# Substitutions in a minibinder against thiamine-phosphate synthase

The target was thiamine-phosphate synthase from Gammaproteobacteria.

Target sequence: MRQGLYAITDSTLTPDSTLLDQVEQALRGGAMIVQYRDKSDQADKRLRQATELAQLCRRYQRPLLINDDVQLALDSGADGVHLGQTDGSLEQARQRLGNDAIIGITCHDSLELAQQAQQGGADYVAFGAFFSSATKPDARPAPMSLLTEAKQQLSVPVVAIGGINRDNAGQLIEQGADMIAVIGDLFGHPDVQASAQVLSACFASE

Starting binder sequence: SKLKKELEKELKKAMKAYREARSDNSDSYIKAHANASEEDHDLVDKIQEVIAKAFDKIKAELKKIRKLIDKL

Here is the predicted structure of the unmutated complex.
Amino acid sequence: MRQGLYAITDSTLTPDSTLLDQVEQALRGGAMIVQYRDKSDQADKRLRQATELAQLCRRYQRPLLINDDVQLALDSGADGVHLGQTDGSLEQARQRLGNDAIIGITCHDSLELAQQAQQGGADYVAFGAFFSSATKPDARPAPMSLLTEAKQQLSVPVVAIGGINRDNAGQLIEQGADMIAVIGDLFGHPDVQASAQVLSACFASE
Amino acid sequence: SKLKKELEKELKKAMKAYREARSDNSDSYIKAHANASEEDHDLVDKIQEVIAKAFDKIKAELKKIRKLIDKL
Repeated sequence: MRQGLYAITDSTLTPDSTLLDQVEQALRGGAMIVQYRDKSDQADKRLRQATELAQLCRRYQRPLLINDDVQLALDSGADGVHLGQTDGSLEQARQRLGNDAIIGITCHDSLELAQQAQQGGADYVAFGAFFSSATKPDARPAPMSLLTEAKQQLSVPVVAIGGINRDNAGQLIEQGADMIAVIGDLFGHPDVQASAQVLSACFASE
Repeated sequence: SKLKKELEKELKKAMKAYREARSDNSDSYIKAHANASEEDHDLVDKIQEVIAKAFDKIKAELKKIRKLIDKL
């Protein structure tokens, strides 16, 4: 798995009318992975969107991952899933998707969870949130030193998530993040391709 | 075995070449689409779809080779 921009969709920022165009713009701007993330219960819409995105991402030679939903990944032809912490979900997802599927695991701020995910056969681990909102006073951001420790101890790629934008991505990359996962700073601008180019350029340091 | 290690080394080289060619194809497609006239976009996309399917077949053959080597 390569270094670069990890694009995540959002049904508000990437509504049905513009989703495919916005994701294509992200791919043209250098997005290396796309995650389809729609929290609605609109199963027909989700299947159509994920299927269309899978075809688009294949044309760009980039993987599409589905958030949480293994069955949607199977039905849409996506390349894999991204899963949160649940007992047995990695093992069950691997059994259903097969050995060639990409499975990523949210590990929050825990190196132990990431070590367990790697041991269980995860293709990558994700840490975060690194830049949490001030409106969640009980939430504590993951320390950036976690990335350095993870790169020393893990062999799988490391994805940084949570509150990442063009101004703070460089810090995470310097500490060892292989990918930066972005929603708002990518899709919250009218020129998505330009935003993707800026975010992707954060990996162009020597 | 010595034979198995040699074949694994050759497969690793082939996998690297495959990944590099796939990345180059993505870059070439992005450039081709940006340079093509609007009337040619559909054909450029169709050509790329065929190329992407060809890359999928190469990946499948490389996985088949992996499985055969594992039996040594």

All structures and binding effects described here were computed rather than measured.

## p.Ser26Asn

Given p.Ser26Asn, the variant was expected to fall far short of the starting design in binding. On the binder's first helix, Ser26 had hydrogen-bonded to the target's Tyr60 backbone and Arg62 while resting against Gln61. No reliable binding arrangement emerged with asparagine, perhaps because its larger amide could not fit where the hydroxyl had. The starting design remained the current lead.

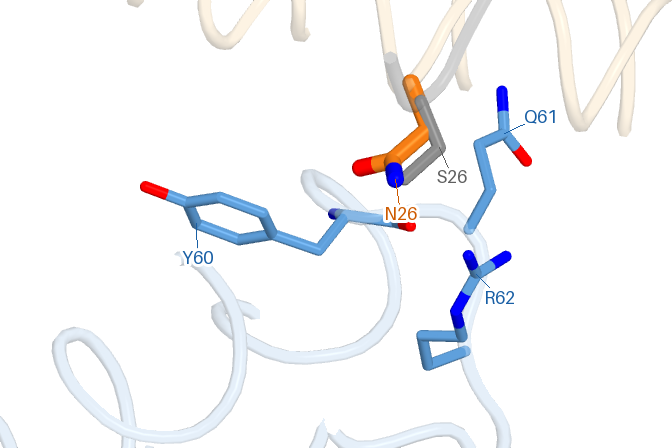
The site of p.Ser26Asn, with the old side chain gray, the new one orange, and target Tyr60, Gln61 and Arg62 blue. Dashes in these pictures mark polar contacts in a single prediction; some don't hold up in repeat predictions, and the text doesn't count them.

## p.Tyr29Trp/p.Asp56Gln

The pair p.Tyr29Trp/p.Asp56Gln likely disfavored complex formation strongly. Binder Tyr29 had lain against target Arg59 and Tyr60, hydrogen-bonding to the former, while Asp56 on the second helix had formed a salt bridge with target Arg58. The variant could not be placed with confidence, and either the bulkier ring or the lost charge may have been responsible.

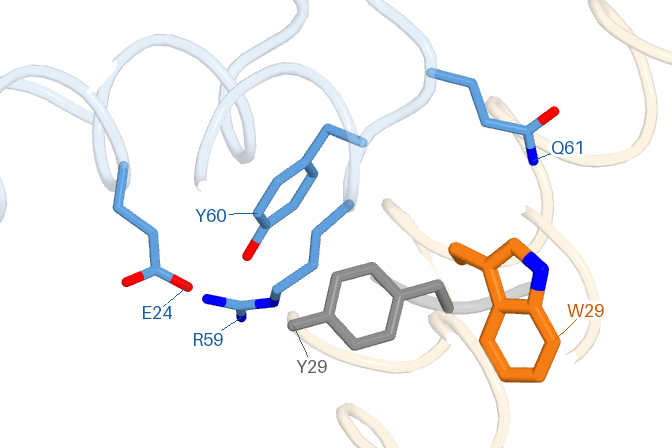
The substitution p.Tyr29Trp with target Glu24, Arg59, Tyr60 and Gln61.

## p.His33Trp

With p.His33Trp, the predicted interface was better than that of the current lead. On the first helix, His33 had both touched and hydrogen-bonded to target Arg28. Tryptophan kept the packing without the bond, suggesting that a broad aromatic face, a common partner for arginine, mattered more here. This variant became the current lead.

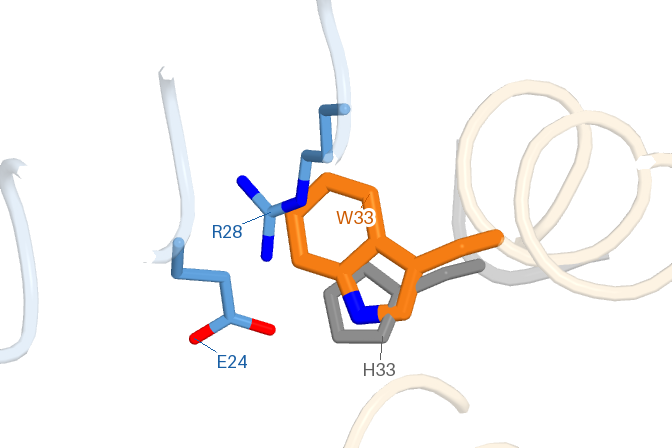
The substitution p.His33Trp with target Glu24 and Arg28.

## p.Asn25Val/p.Gln48Ser

Carrying p.Asn25Val/p.Gln48Ser, the binder was predicted to bind far worse than the current lead. Its Asn25 had hydrogen-bonded to target Gln61, and its Gln48 to the backbone of target Arg59. Valine lacks a polar side chain and serine has less reach than glutamine, so either might explain why no convincing complex formed.

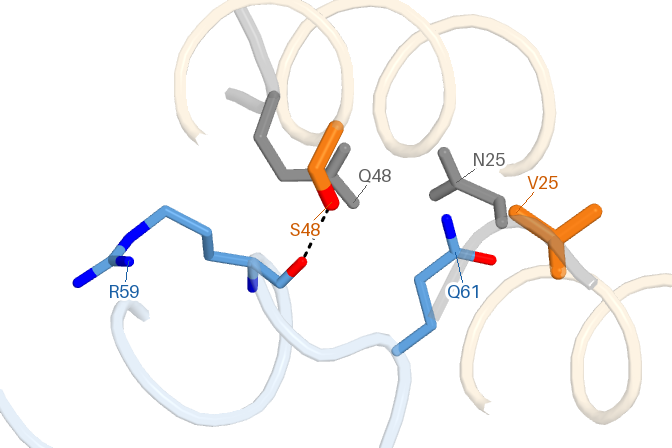
The pair p.Asn25Val/p.Gln48Ser with target Arg59 and Gln61.

## p.Ser23Glu/p.Ile30Leu/p.Trp33Glu

Given p.Ser23Glu/p.Ile30Leu/p.Trp33Glu, all on the first helix, the variant was expected to fall short of the current lead. Binder position 23 exchanged a hydrogen bond to target Arg2 for salt bridges with Arg2 and Arg62. Leu30 retained isoleucine's contacts with target Arg28 and Tyr60, and Glu33 replaced packing against that arginine with a salt bridge. Losing the aromatic face may have outweighed the new charge pairs, although no substitution was isolated.

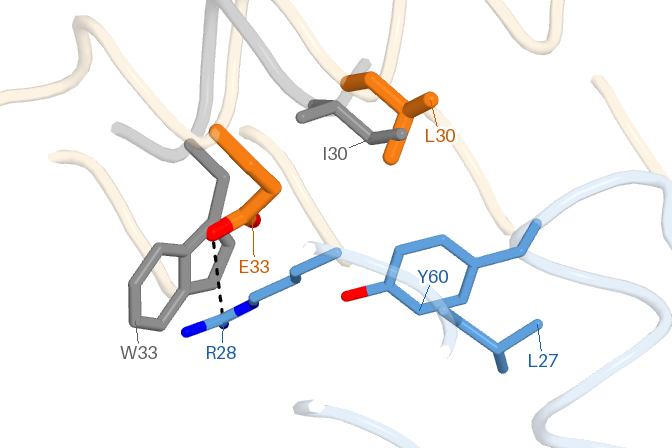
The pair p.Ile30Leu/p.Trp33Glu with target Leu27, Arg28 and Tyr60.

## p.Arg22Met/p.Asp27Gly/p.Ala52Gly

The combination p.Arg22Met/p.Asp27Gly/p.Ala52Gly likely hindered complex formation severely. Binder Arg22 and Ala52 had rested against target Gln61 and Arg58, respectively, while Asp27 had grazed target Arg62. The variant's placement was too uncertain to assign contacts, but a flexible glycine in each helix could have destabilized the binding face.

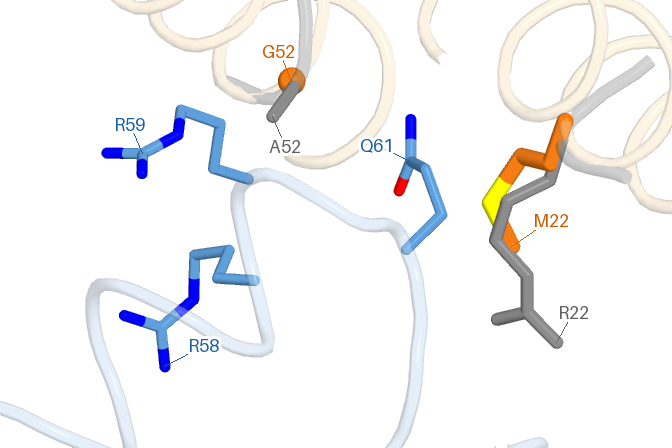
The pair p.Arg22Met/p.Ala52Gly, superimposed on the earlier design's pose, with target Arg58, Arg59 and Gln61.

## p.Glu49Arg

The modelled interface for p.Glu49Arg was worse than that of the current lead. On the second helix, Glu49 had lain against target Arg59 and formed a salt bridge with it. Arginine instead brought two positive charges together, plausibly turning attraction into repulsion.

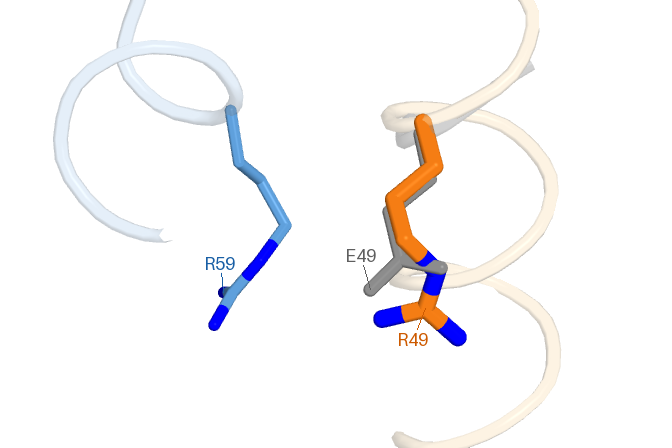
The substitution p.Glu49Arg with target Arg59.

## p.Ile30Pro/p.Gln48Asp/p.Phe55Tyr

Carrying p.Ile30Pro/p.Gln48Asp/p.Phe55Tyr, the binder was computed to bind much more poorly than the current lead. Its Ile30 had met target Arg28 and Tyr60, its Gln48 had bonded to the target's Arg59 backbone, and its Phe55 had brushed target Gln61. No dependable complex emerged. Proline may have disrupted the first helix, or aspartate may have missed the backbone bond, but the effects could not be separated.

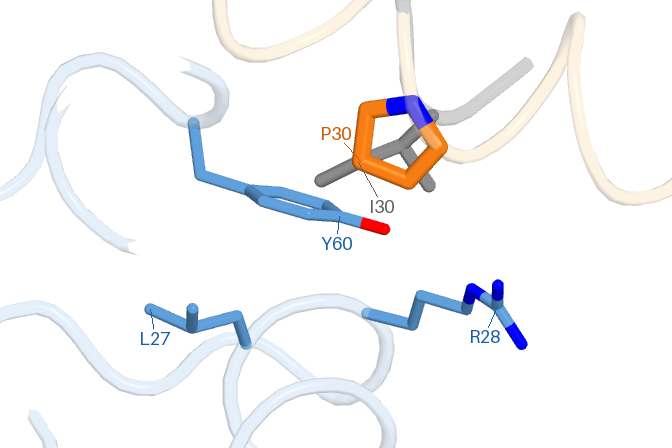
The substitution p.Ile30Pro, superimposed on the earlier design's pose, with target Leu27, Arg28 and Tyr60.

## p.Ser26Gly/p.Asp27Glu/p.Tyr29Ala

Given p.Ser26Gly/p.Asp27Glu/p.Tyr29Ala, binding was expected to fall far below that of the current lead. Binder position 27 kept its charge, but the Ser26 hydroxyl and Tyr29 ring, which had engaged the target from Arg59 to Gln61, were removed. Their loss may have been why the variant found no well-defined placement.

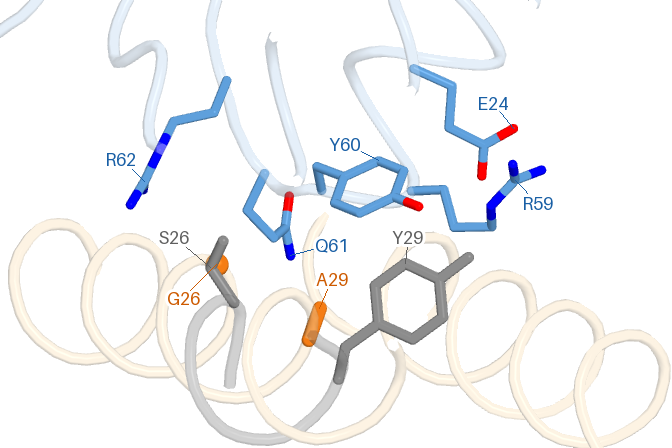
The pair p.Ser26Gly/p.Tyr29Ala with target Glu24, Arg59, Tyr60, Gln61 and Arg62.

## p.Asn25Phe

On its own, p.Asn25Phe likely disfavored complex formation by a wide margin. A large nonpolar ring replaced the amide that had hydrogen-bonded to target Gln61, and the binder could not be positioned reliably. Together with the earlier valine variant, this suggested a need for a polar partner there.

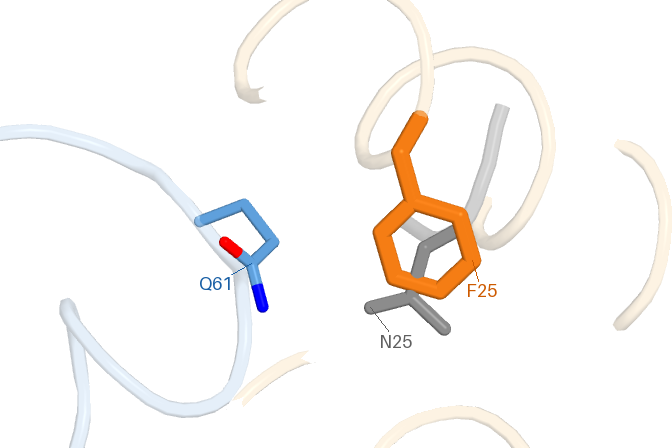
The substitution p.Asn25Phe with target Gln61.

## p.Met15Trp/p.Ser23Asp

With p.Met15Trp/p.Ser23Asp, the predicted interface improved on that of the current lead. Binder Met15 had made no consistent contact, and Trp15 only skimmed target Asp100. Asp23 replaced serine's hydrogen bond to target Arg2 with packing against it and salt bridges to both Arg2 and Arg62. Charge pairing seemed the likelier cause, although neither substitution was tested alone. Both were carried forward.

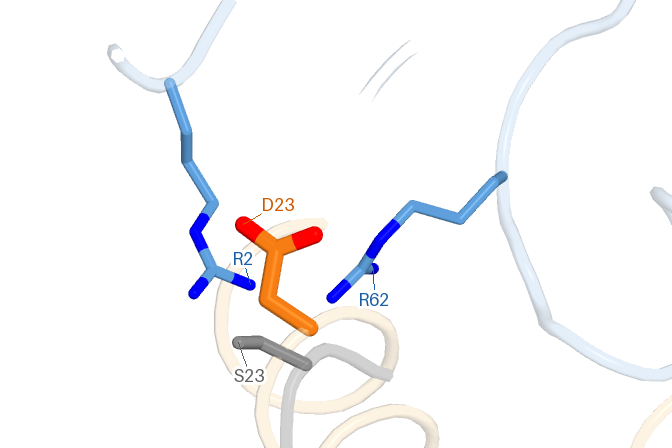
The substitution p.Ser23Asp with target Arg2 and Arg62.

## p.Asp27Trp

Carrying p.Asp27Trp, the binder was predicted to bind worse than the current lead. In that lead, Asp27 had come to form salt bridges with target Arg2 and Arg62. Tryptophan gave these up for contact with target Gly30, apparently a poor exchange beside two positively charged loop residues.

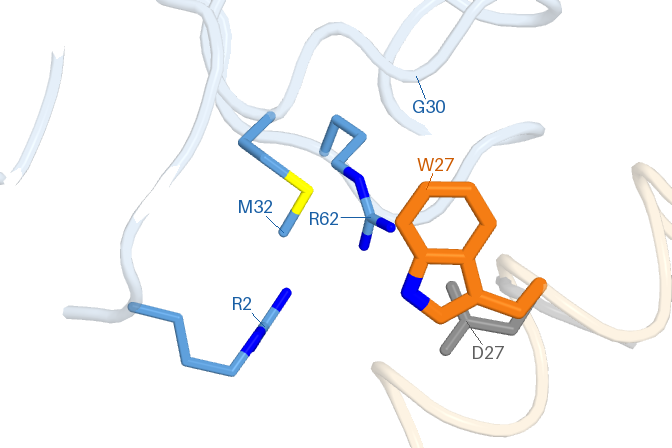
The substitution p.Asp27Trp with target Arg2, Gly30, Met32 and Arg62.

## p.Asn25Ser/p.Ala52Val/p.Lys63Arg

Given p.Asn25Ser/p.Ala52Val/p.Lys63Arg, the variant was expected to surpass the current lead in binding. Binder Ser25 preserved the hydrogen bond to target Gln61, and Arg63 the salt bridge to target Asp100. Val52 extended alanine's packing from target Arg58 to Arg59 and Gln61 as well.

Elsewhere, binder Trp15 settled against target Asp100, binder Asp24 paired with target Arg2, and binder Gln48 gained a hydrogen bond to target Gln61. Binder Ser26 and Asp45 stopped packing against target Gln61 and Arg59, respectively, and Asp45 no longer lay near the like-charged target Glu24. Fuller packing may have helped, but no single substitution could be credited. All three entered the current lead.

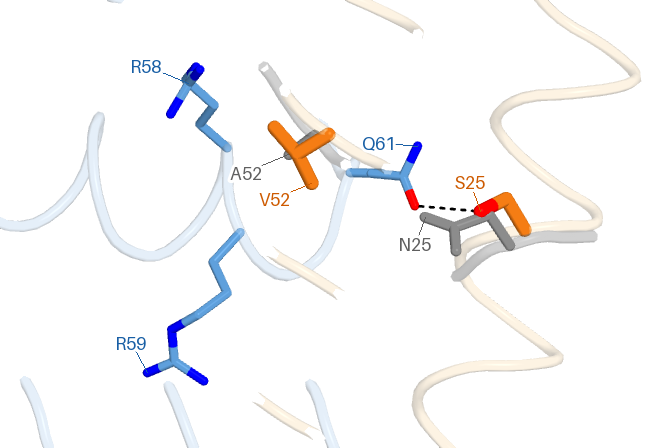
The pair p.Asn25Ser/p.Ala52Val with target Arg58, Arg59 and Gln61.

## p.Lys53Gln

The substitution p.Lys53Gln likely left complex formation about unchanged. Neither residue at this second-helix position made lasting contact with the target, which probably explained the indifference. The current lead kept its lysine.

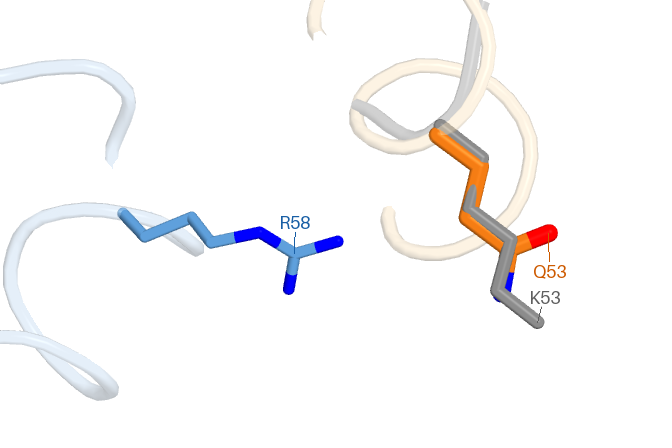
The substitution p.Lys53Gln with target Arg58.

## p.Asp23Glu/p.Ser26Ala/p.Ile51Phe

The computed interface for p.Asp23Glu/p.Ser26Ala/p.Ile51Phe was far worse than that of the current lead. Binder Glu23 kept the salt bridge to target Arg2 but not to Arg62, and Ala26 lost serine's hydrogen bonds to the target's Tyr60 backbone and Arg62. Binder Phe51, like isoleucine, hardly reached target Gln61, which also lost its bond to binder Gln48. The missing hydroxyl was a plausible cause, consistent with the other position 26 variants, but was not isolated.

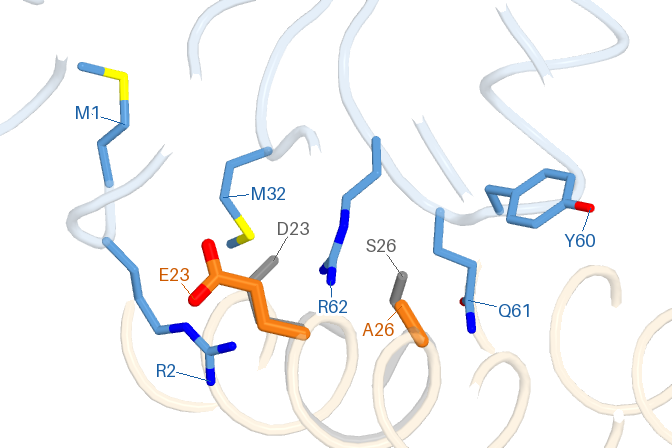
The pair p.Asp23Glu/p.Ser26Ala with target Met1, Arg2, Met32, Tyr60, Gln61 and Arg62.

## The final design and the target's preferences

The best design carried p.Met15Trp/p.Ser23Asp/p.Asn25Ser/p.His33Trp/p.Ala52Val/p.Lys63Arg. It was predicted to bind far better than the start, through a confidently modelled interface.

Final binder sequence: SKLKKELEKELKKAWKAYREARDDSSDSYIKAWANASEEDHDLVDKIQEVIVKAFDKIKAELRKIRKLIDKL

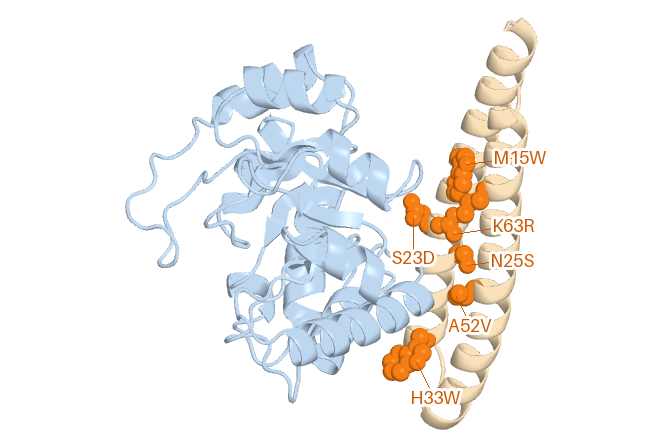
The final complex, with the target pale blue, the binder pale orange, and side chains differing from the start as orange spheres.

The predictions favored close hydrogen bonding and packing along the target's Arg58 to Arg62 segment. On the binder, this meant serine at 26 and a small polar residue at 25, with Tyr29, Gln48 and Val52 supported only by combined substitutions. Around that core, they favored aspartates at 23 and 27 facing target Arg2 and Arg62, and tryptophan at 33, beside Ile30, against target Arg28. A positive residue at binder position 63 paired with target Asp100.

The predictions argued against replacing binder Ser26, placing a hydrophobic residue at 25 or 27, or bringing a positive charge to 49. Less directly, they also disfavored glycine or proline within the contacting helices.